Mutational analysis of a nanobody against a Psychrosphaera DUF3019 protein

Target, a DUF3019 domain-containing protein from Psychrosphaera: MQFTFNHAVNRLILGKLSLLLTIFTMSPANAANETLTITPDQCVALTQGQRCYVDATLTWTSPTVGNYCLYSSQQVKPLTCWQLKNSGQFSREFADDKNIIFTLKIENEAAEIATQQLKITWVHQKRGQPRMWWRIF

Starting nanobody (VHH), numbered sequentially along the chain: QVQLQESGGGLVQPGGSLRLSCAASGSIPSTYLMGWYRQAPGKQREPVAISVSATQTNYAEPVKGRFTISRDNAQNKVYLQMNSLKPEDTAVYYCWLLDGSLRLLSWGQGTQVTVSS

The two are predicted to dock like this:
Amino acid sequence: MQFTFNHAVNRLILGKLSLLLTIFTMSPANAANETLTITPDQCVALTQGQRCYVDATLTWTSPTVGNYCLYSSQQVKPLTCWQLKNSGQFSREFADDKNIIFTLKIENEAAEIATQQLKITWVHQKRGQPRMWWRIF
Amino acid sequence: QVQLQESGGGLVQPGGSLRLSCAASGSIPSTYLMGWYRQAPGKQREPVAISVSATQTNYAEPVKGRFTISRDNAQNKVYLQMNSLKPEDTAVYYCWLLDGSLRLLSWGQGTQVTVSS
């Protein structure tokens, strides 16, 4: 007893499955990521090697509610942590003579899930600032 | 061309205070930087203070804690409040303007500050 019925159904199902597989291959869900931003993202000092002081705000988001901690390269302990959140802000005066790296981590996990930098820039370091302009006076 | 005009200089005793003002002839974008230099007789010009924004200011080490830069974007002015003045602060003080790429756009004529007994 041959199942010619199964052959016809299989062809129709395979045809519709091929169309469905084509649709599924066009919709990857990779758009949602953790974010970490800093405002402002640079600190302008007067001269190279000088400490630069800036009031900055770090803002983070995540697609997942969880426990998150914010770290800086200036210290071992976290700056702060959030419990059962998917976003947060942290504001403070930062001061350094070198770039500060910020890292968002899930609490008790070593993996860095987002990073950001506060860049230290100096007025005298820019190429567009010719030394002759300082001597016009 | 934005023109800058300094005022508020003068003679003051050690420990005294002065407030310098710098007026710009036109609107200053909030992304532009304003600041102060000084030059004492026989010395090189040195930066004093910079205002990057309402919340980002920086100072030269000899003046930190004594001088305060502030900015009024609505009036296109920058100020330098100078407290606890010392004879070493005697100089001509210049206001200057940088664009967002730290290129010098303008500077003023200067105002004399003299700190003497």

All structures and binding changes described here were computed for each variant, and none was measured.

(1) The first round introduced Q56R+T57Q into the nanobody's CDR2, and predicted affinity fell. An amide became a positively charged side chain, and its small neighbour grew longer. Neither design could be placed reliably on the target, so no contact explained the loss. The starting sequence remained the running best.

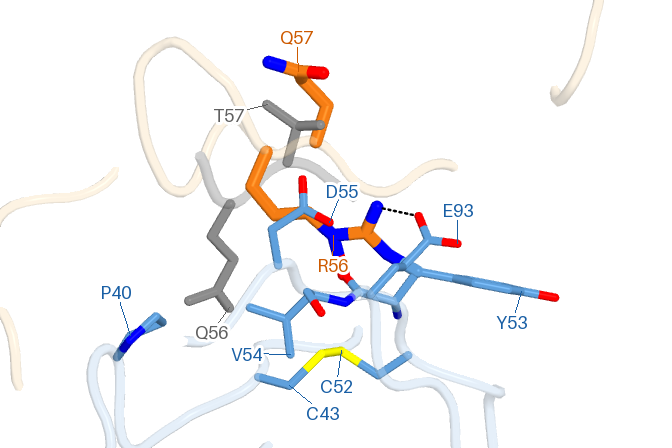
Q56R+T57Q with target residues Y53, V54, D55 and E93, showing old side chains in gray, new ones in orange and target residues in blue. Each close-up shows one of several predicted models, with close polar atoms joined by dashes; only those that persist from model to model count as bonds in the text.

(2) Q56L, made alone, was predicted to destabilize the complex and was discarded. Leucine cannot form the hydrogen bonds of a glutamine side chain. The amide may therefore have been useful, although the binding geometry was too uncertain to identify a partner.

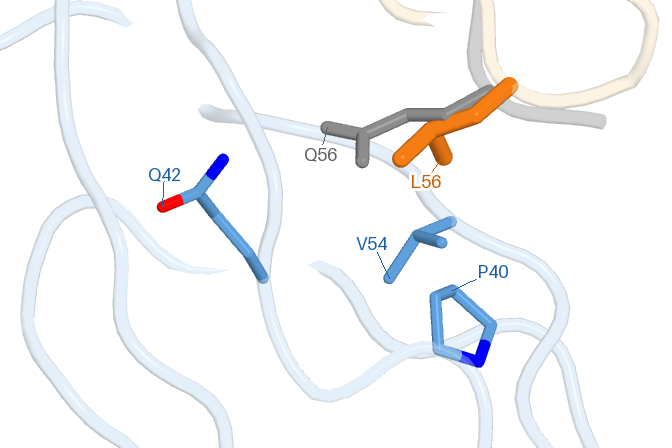
Q56L with target P40, Q42 and V54, the old binder overlaid on the new pose.

(3) L33A+Q56W gave an expected weaker binder and was dropped. It trimmed a hydrophobic side chain in CDR1 while putting a bulky indole in CDR2. With no dependable pose and two simultaneous changes, neither could be blamed individually.

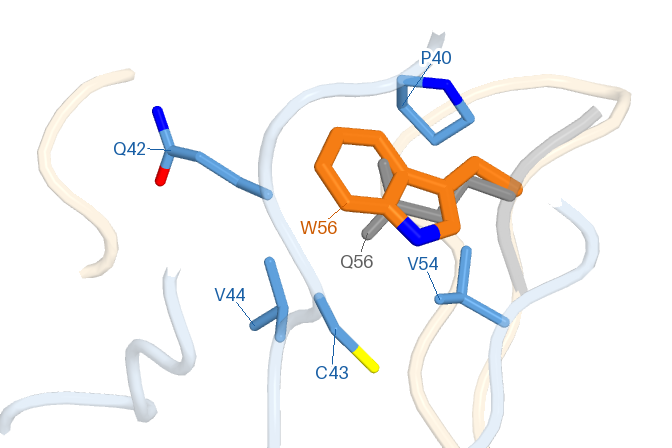
Q56W with target Q42, C43, V44 and V54, the old binder overlaid on the new pose.

(4) For Q56E+N58L, the predicted effect was negative. Both CDR2 positions lost a side-chain hydrogen-bond donor, one becoming acidic and the other nonpolar. The unresolved interface could not show whether this mattered, and the running best kept both amides.

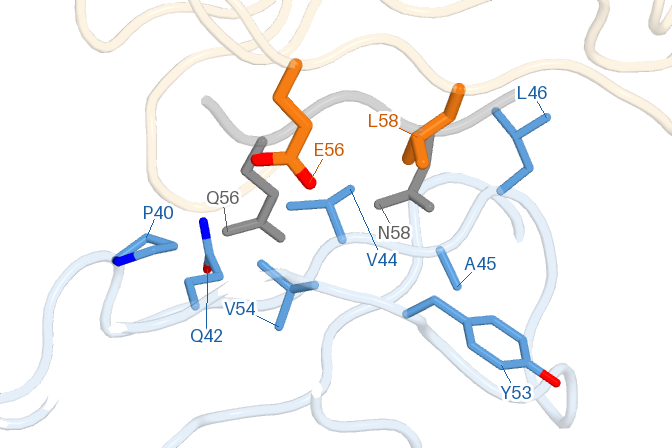
Q56E+N58L with target Q42, V44, A45 and Y53.

(5) Pairing I50F+L102H lowered predicted affinity. Branched aliphatic residues in CDR2 and CDR3 gave way to flat rings, which pack differently. No trustworthy contacts were available to explain the result, and neither mutation was kept.

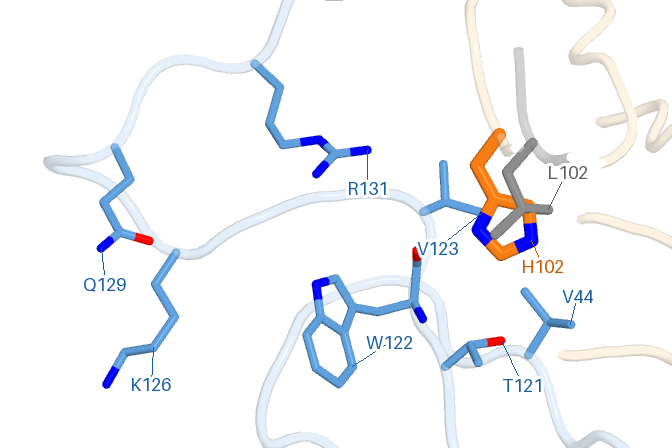
L102H with target V44, T121, W122 and V123.

(6) T57I+N58H was expected to weaken binding and was set aside. CDR2 lost a hydroxyl at one position and exchanged an amide for a larger imidazole at the next. Its placement on the target remained undetermined, as did the cause of the loss.

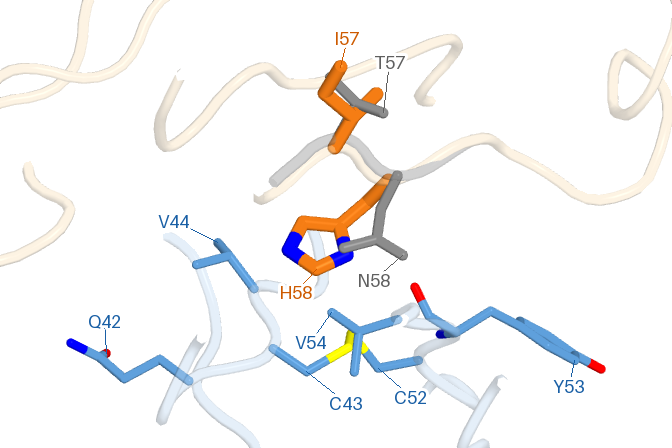
T57I+N58H with target C43, V44, C52 and Y53, the old binder overlaid on the new pose.

(7) With I50W+T57E, the complex was predicted to be less stable. The pair added considerable bulk and a negative charge to CDR2. Either might have been unfavorable, but no reliable pose distinguished them, and the running best was unchanged.

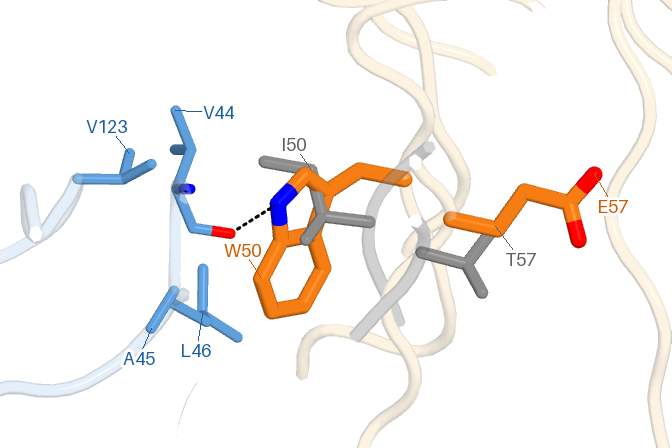
I50W+T57E with target V44, A45, L46 and V123.

(8) The single mutation N58F had a negative predicted effect and was rejected. This round isolated binder position 58, suggesting that a small polar amide suited it better than a phenyl ring. That inference rested on chemistry, since the contacts were uncertain.

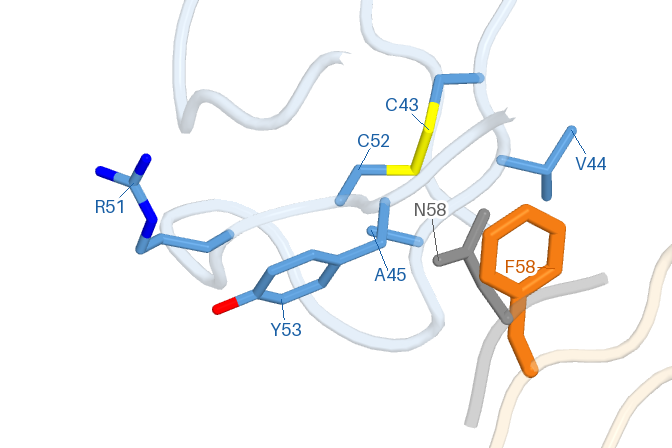
N58F with target C43, V44, C52 and Y53.

(9) Q56Y also stood alone, and predicted affinity fell. Tyrosine offers a hydroxyl, but on a rigid ring. Taken with round 2, this suggested a preference for glutamine's flexible amide, though still without a credible pose. Q56 stayed in the running best.

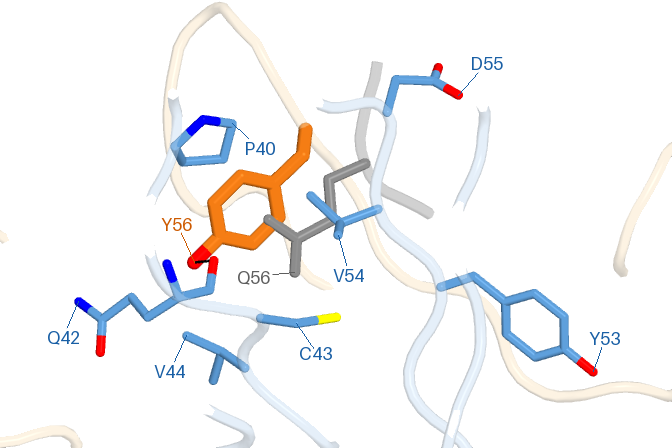
Q56Y with target P40, Q42, V44 and V54.

(10) N58G+L102Q was expected to be a weaker binder and went no further. Glycine removed a CDR2 side chain and freed the backbone, while glutamine made a hydrophobic CDR3 position polar. Neither contribution could be traced to a contact.

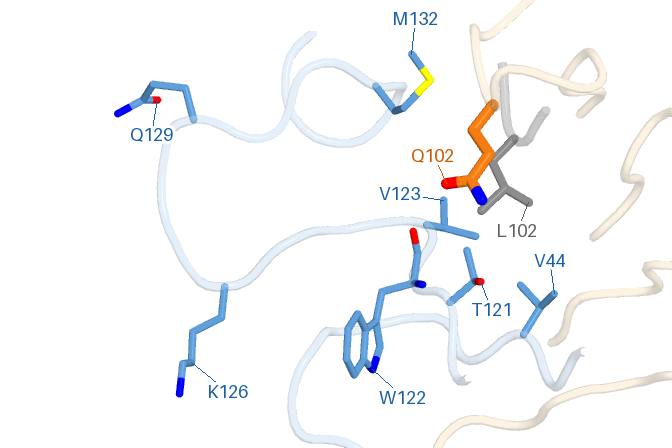
L102Q with target V44, T121, W122 and V123.

(11) I50L+Y59M left predicted affinity essentially unchanged. Both replacements preserved hydrophobic character in and beside the CDR2 loop, which may explain why they were tolerated. They produced no settled pose, however, and were not carried forward.

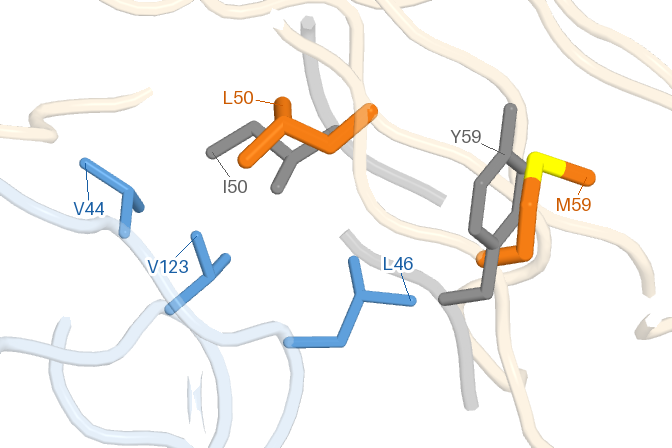
I50L+Y59M with target V44, L46 and V123.

(12) The combination Q56R+N58Y was predicted to destabilize the complex and was abandoned. Two CDR2 amides were replaced by larger side chains, one charged and one aromatic. The outcome agreed with earlier losses at these positions, but the geometry remained too doubtful to explain it.

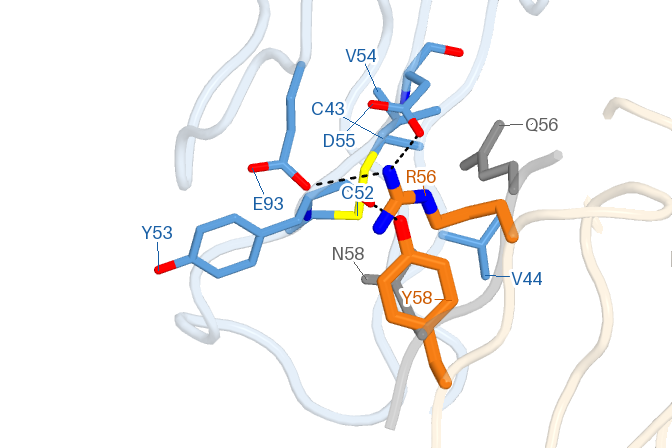
Q56R+N58Y with target C52, Y53, V54 and D55.

(13) For L102N+L104V in CDR3, the predicted effect was about neutral, and the starting sequence remained the running best. One leucine became polar and the other shorter. In this poorly defined complex neither appeared indispensable, although opposing effects could have cancelled.

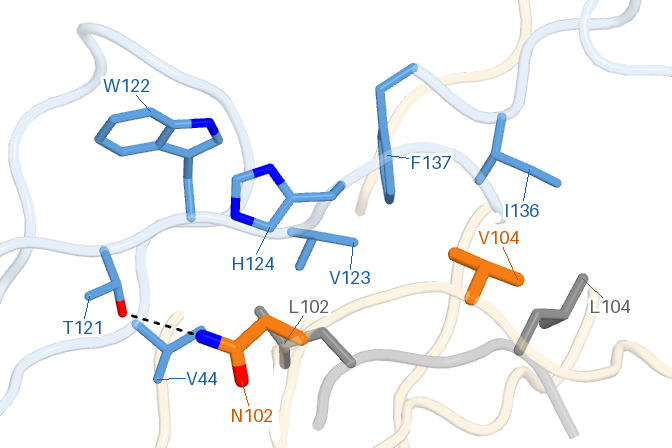
L102N+L104V with target V44, W122, V123 and F137.

(14) L104R alone reduced predicted affinity and was not retained. Since valine had been tolerated here as part of a pair, this CDR3 position may have preferred a nonpolar residue to a long, charged one. No reliable contact supported that reading.

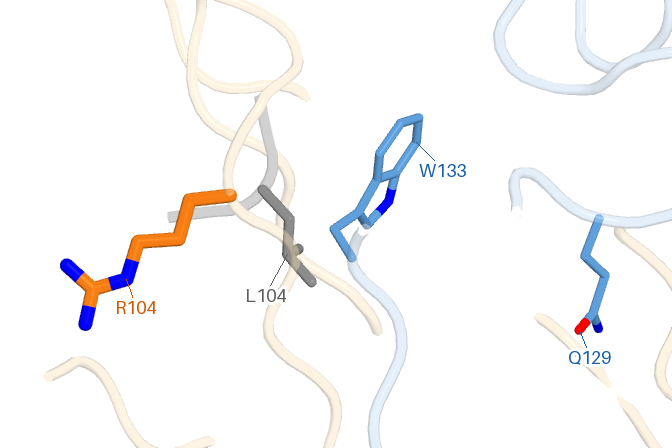
L104R with target Q129 and W133.

(15) V52D in CDR2 was predicted to stabilize the complex greatly, and it became the running best. The nanobody now had a defined pose, with its L33 against target V44 and its L98, Y37 and R45 against target W133, W134 and F137, respectively. Yet D52 itself made no persistent contact with the target, so a direct interaction did not explain the gain. Replacing a hydrophobic, β-branched residue with a short carboxylate may instead have favored a loop shape suited to binding.

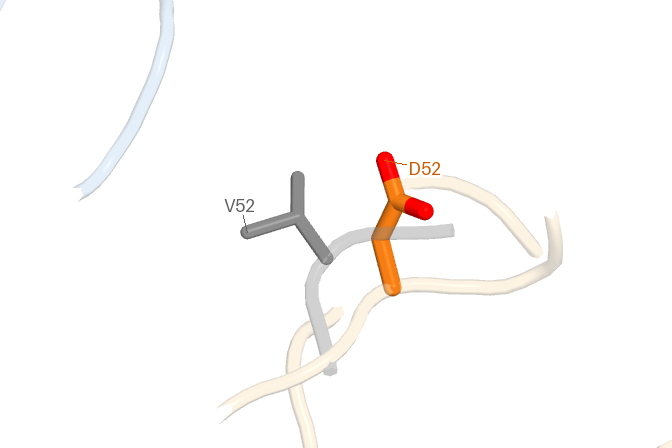
V52D with the old binder overlaid on the new pose and no target residue near enough to draw.

(16) L33F+L98W was added to the V52D design, and predicted affinity rose, making this the running best. In CDR1, F33 lay against target V44, as leucine had. In CDR3, L98 had rested on target W133, whereas W98 met target V123.

The interface also shifted elsewhere. Binder Y37 left target W134 to pack against and hydrogen-bond with target H124, and binder I50 gained contact with V123. Binder R45 lost both its packing on target F137 and its hydrogen bond to that residue's backbone. The larger rings plausibly covered the two target valines more fully, outweighing the contacts lost near the C-terminus, but neither mutation was tested separately.

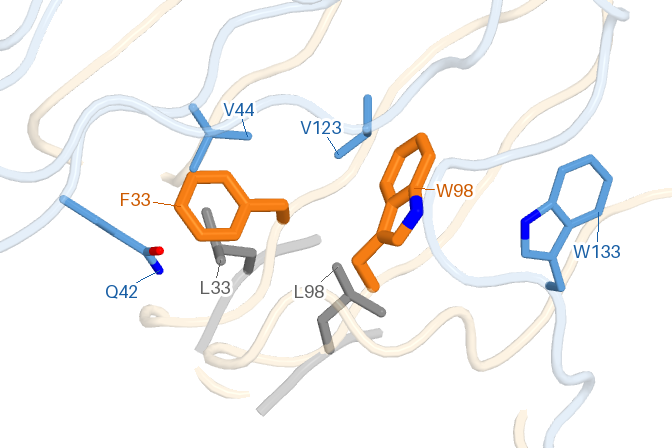
L33F+L98W with target Q42, V44, V123 and W133.

(17) A54Q+T57S gave an expected stronger binder and was carried forward as the running best. Neither alanine nor glutamine at binder position 54 held a lasting contact with the target, and S57 only grazed target Y53, as threonine had. The contacts thus left the gain unexplained. An indirect effect on CDR2 conformation was possible, but could not be assigned to either mutation.

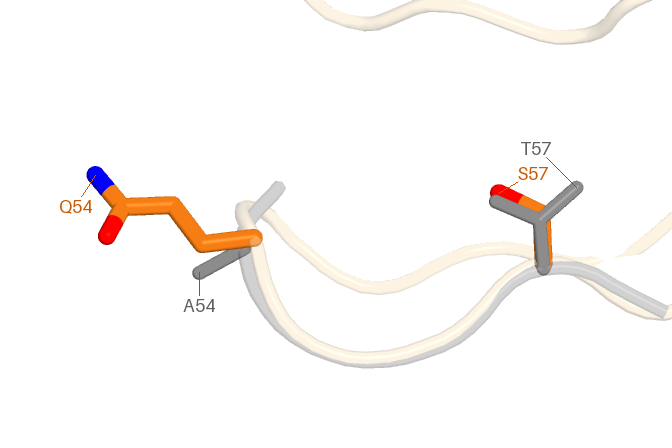
A54Q+T57S, with no target residue near enough to draw.

The best design overall carried L33F+V52D+A54Q+T57S+L98W. It had a confidently modelled interface and was predicted to bind far more strongly than the starting nanobody.

Final sequence: QVQLQESGGGLVQPGGSLRLSCAASGSIPSTYFMGWYRQAPGKQREPVAISDSQTQSNYAEPVKGRFTISRDNAQNKVYLQMNSLKPEDTAVYYCWLWDGSLRLLSWGQGTQVTVSS

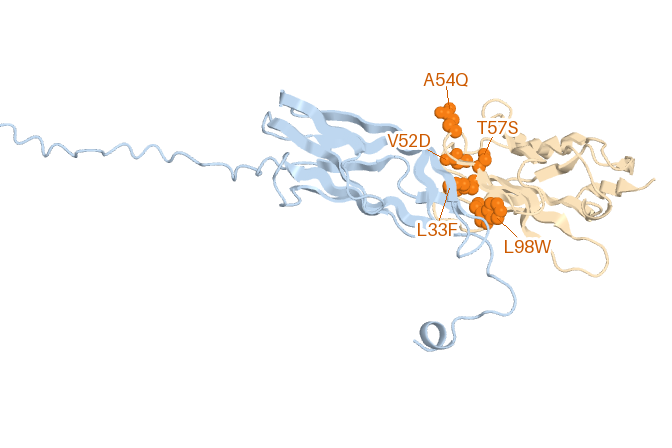
The final complex, with the target in pale blue, the binder in pale orange and side chains that differ from the start as orange spheres.

For this target, the predictions favored hydrophobic coverage of V44, L46 and V123. Binder F33 and L102 covered V44, while W98, L102 and I50 met V123, and I50 and P47 reached L46. Aromatic residues at 33 and 98 were favored as a pair. Position 50 appeared to suit an aliphatic residue, since rings there occurred only in designs with lower predicted affinity. The need for leucine at 102 was less certain.

The predictions also favored neutral amides at binder positions 56 and 58, facing the target's strands. Q56 hydrogen-bonded to the backbone of target Q42 and V44 while lying against C43 and V54. N58 bonded to the backbone of target V44 and Y53 and rested on C52. An amide can both donate and accept hydrogen bonds, which suits exposed backbone. Every design that replaced either residue had lower predicted affinity, although all were tested before a pose emerged and most carried a second mutation.

Around this core, binder Y37 and Q44 supplied polar side chains that packed against and hydrogen-bonded with target H124 and R127, respectively, and P47 also met H124. The main chain of binder T55 bonded to that of target D55, with T55 also resting on P40. The main chains of binder Y59 and G100 bonded to target Q50 and Q42, respectively.

Finally, the predictions favored aspartate over valine at binder position 52, and Q54 together with S57, despite their having little or no target contact. They argued against leucine or tyrosine at 56, phenylalanine at 58 and arginine at 104, and more tentatively against other replacements of the two CDR2 amides.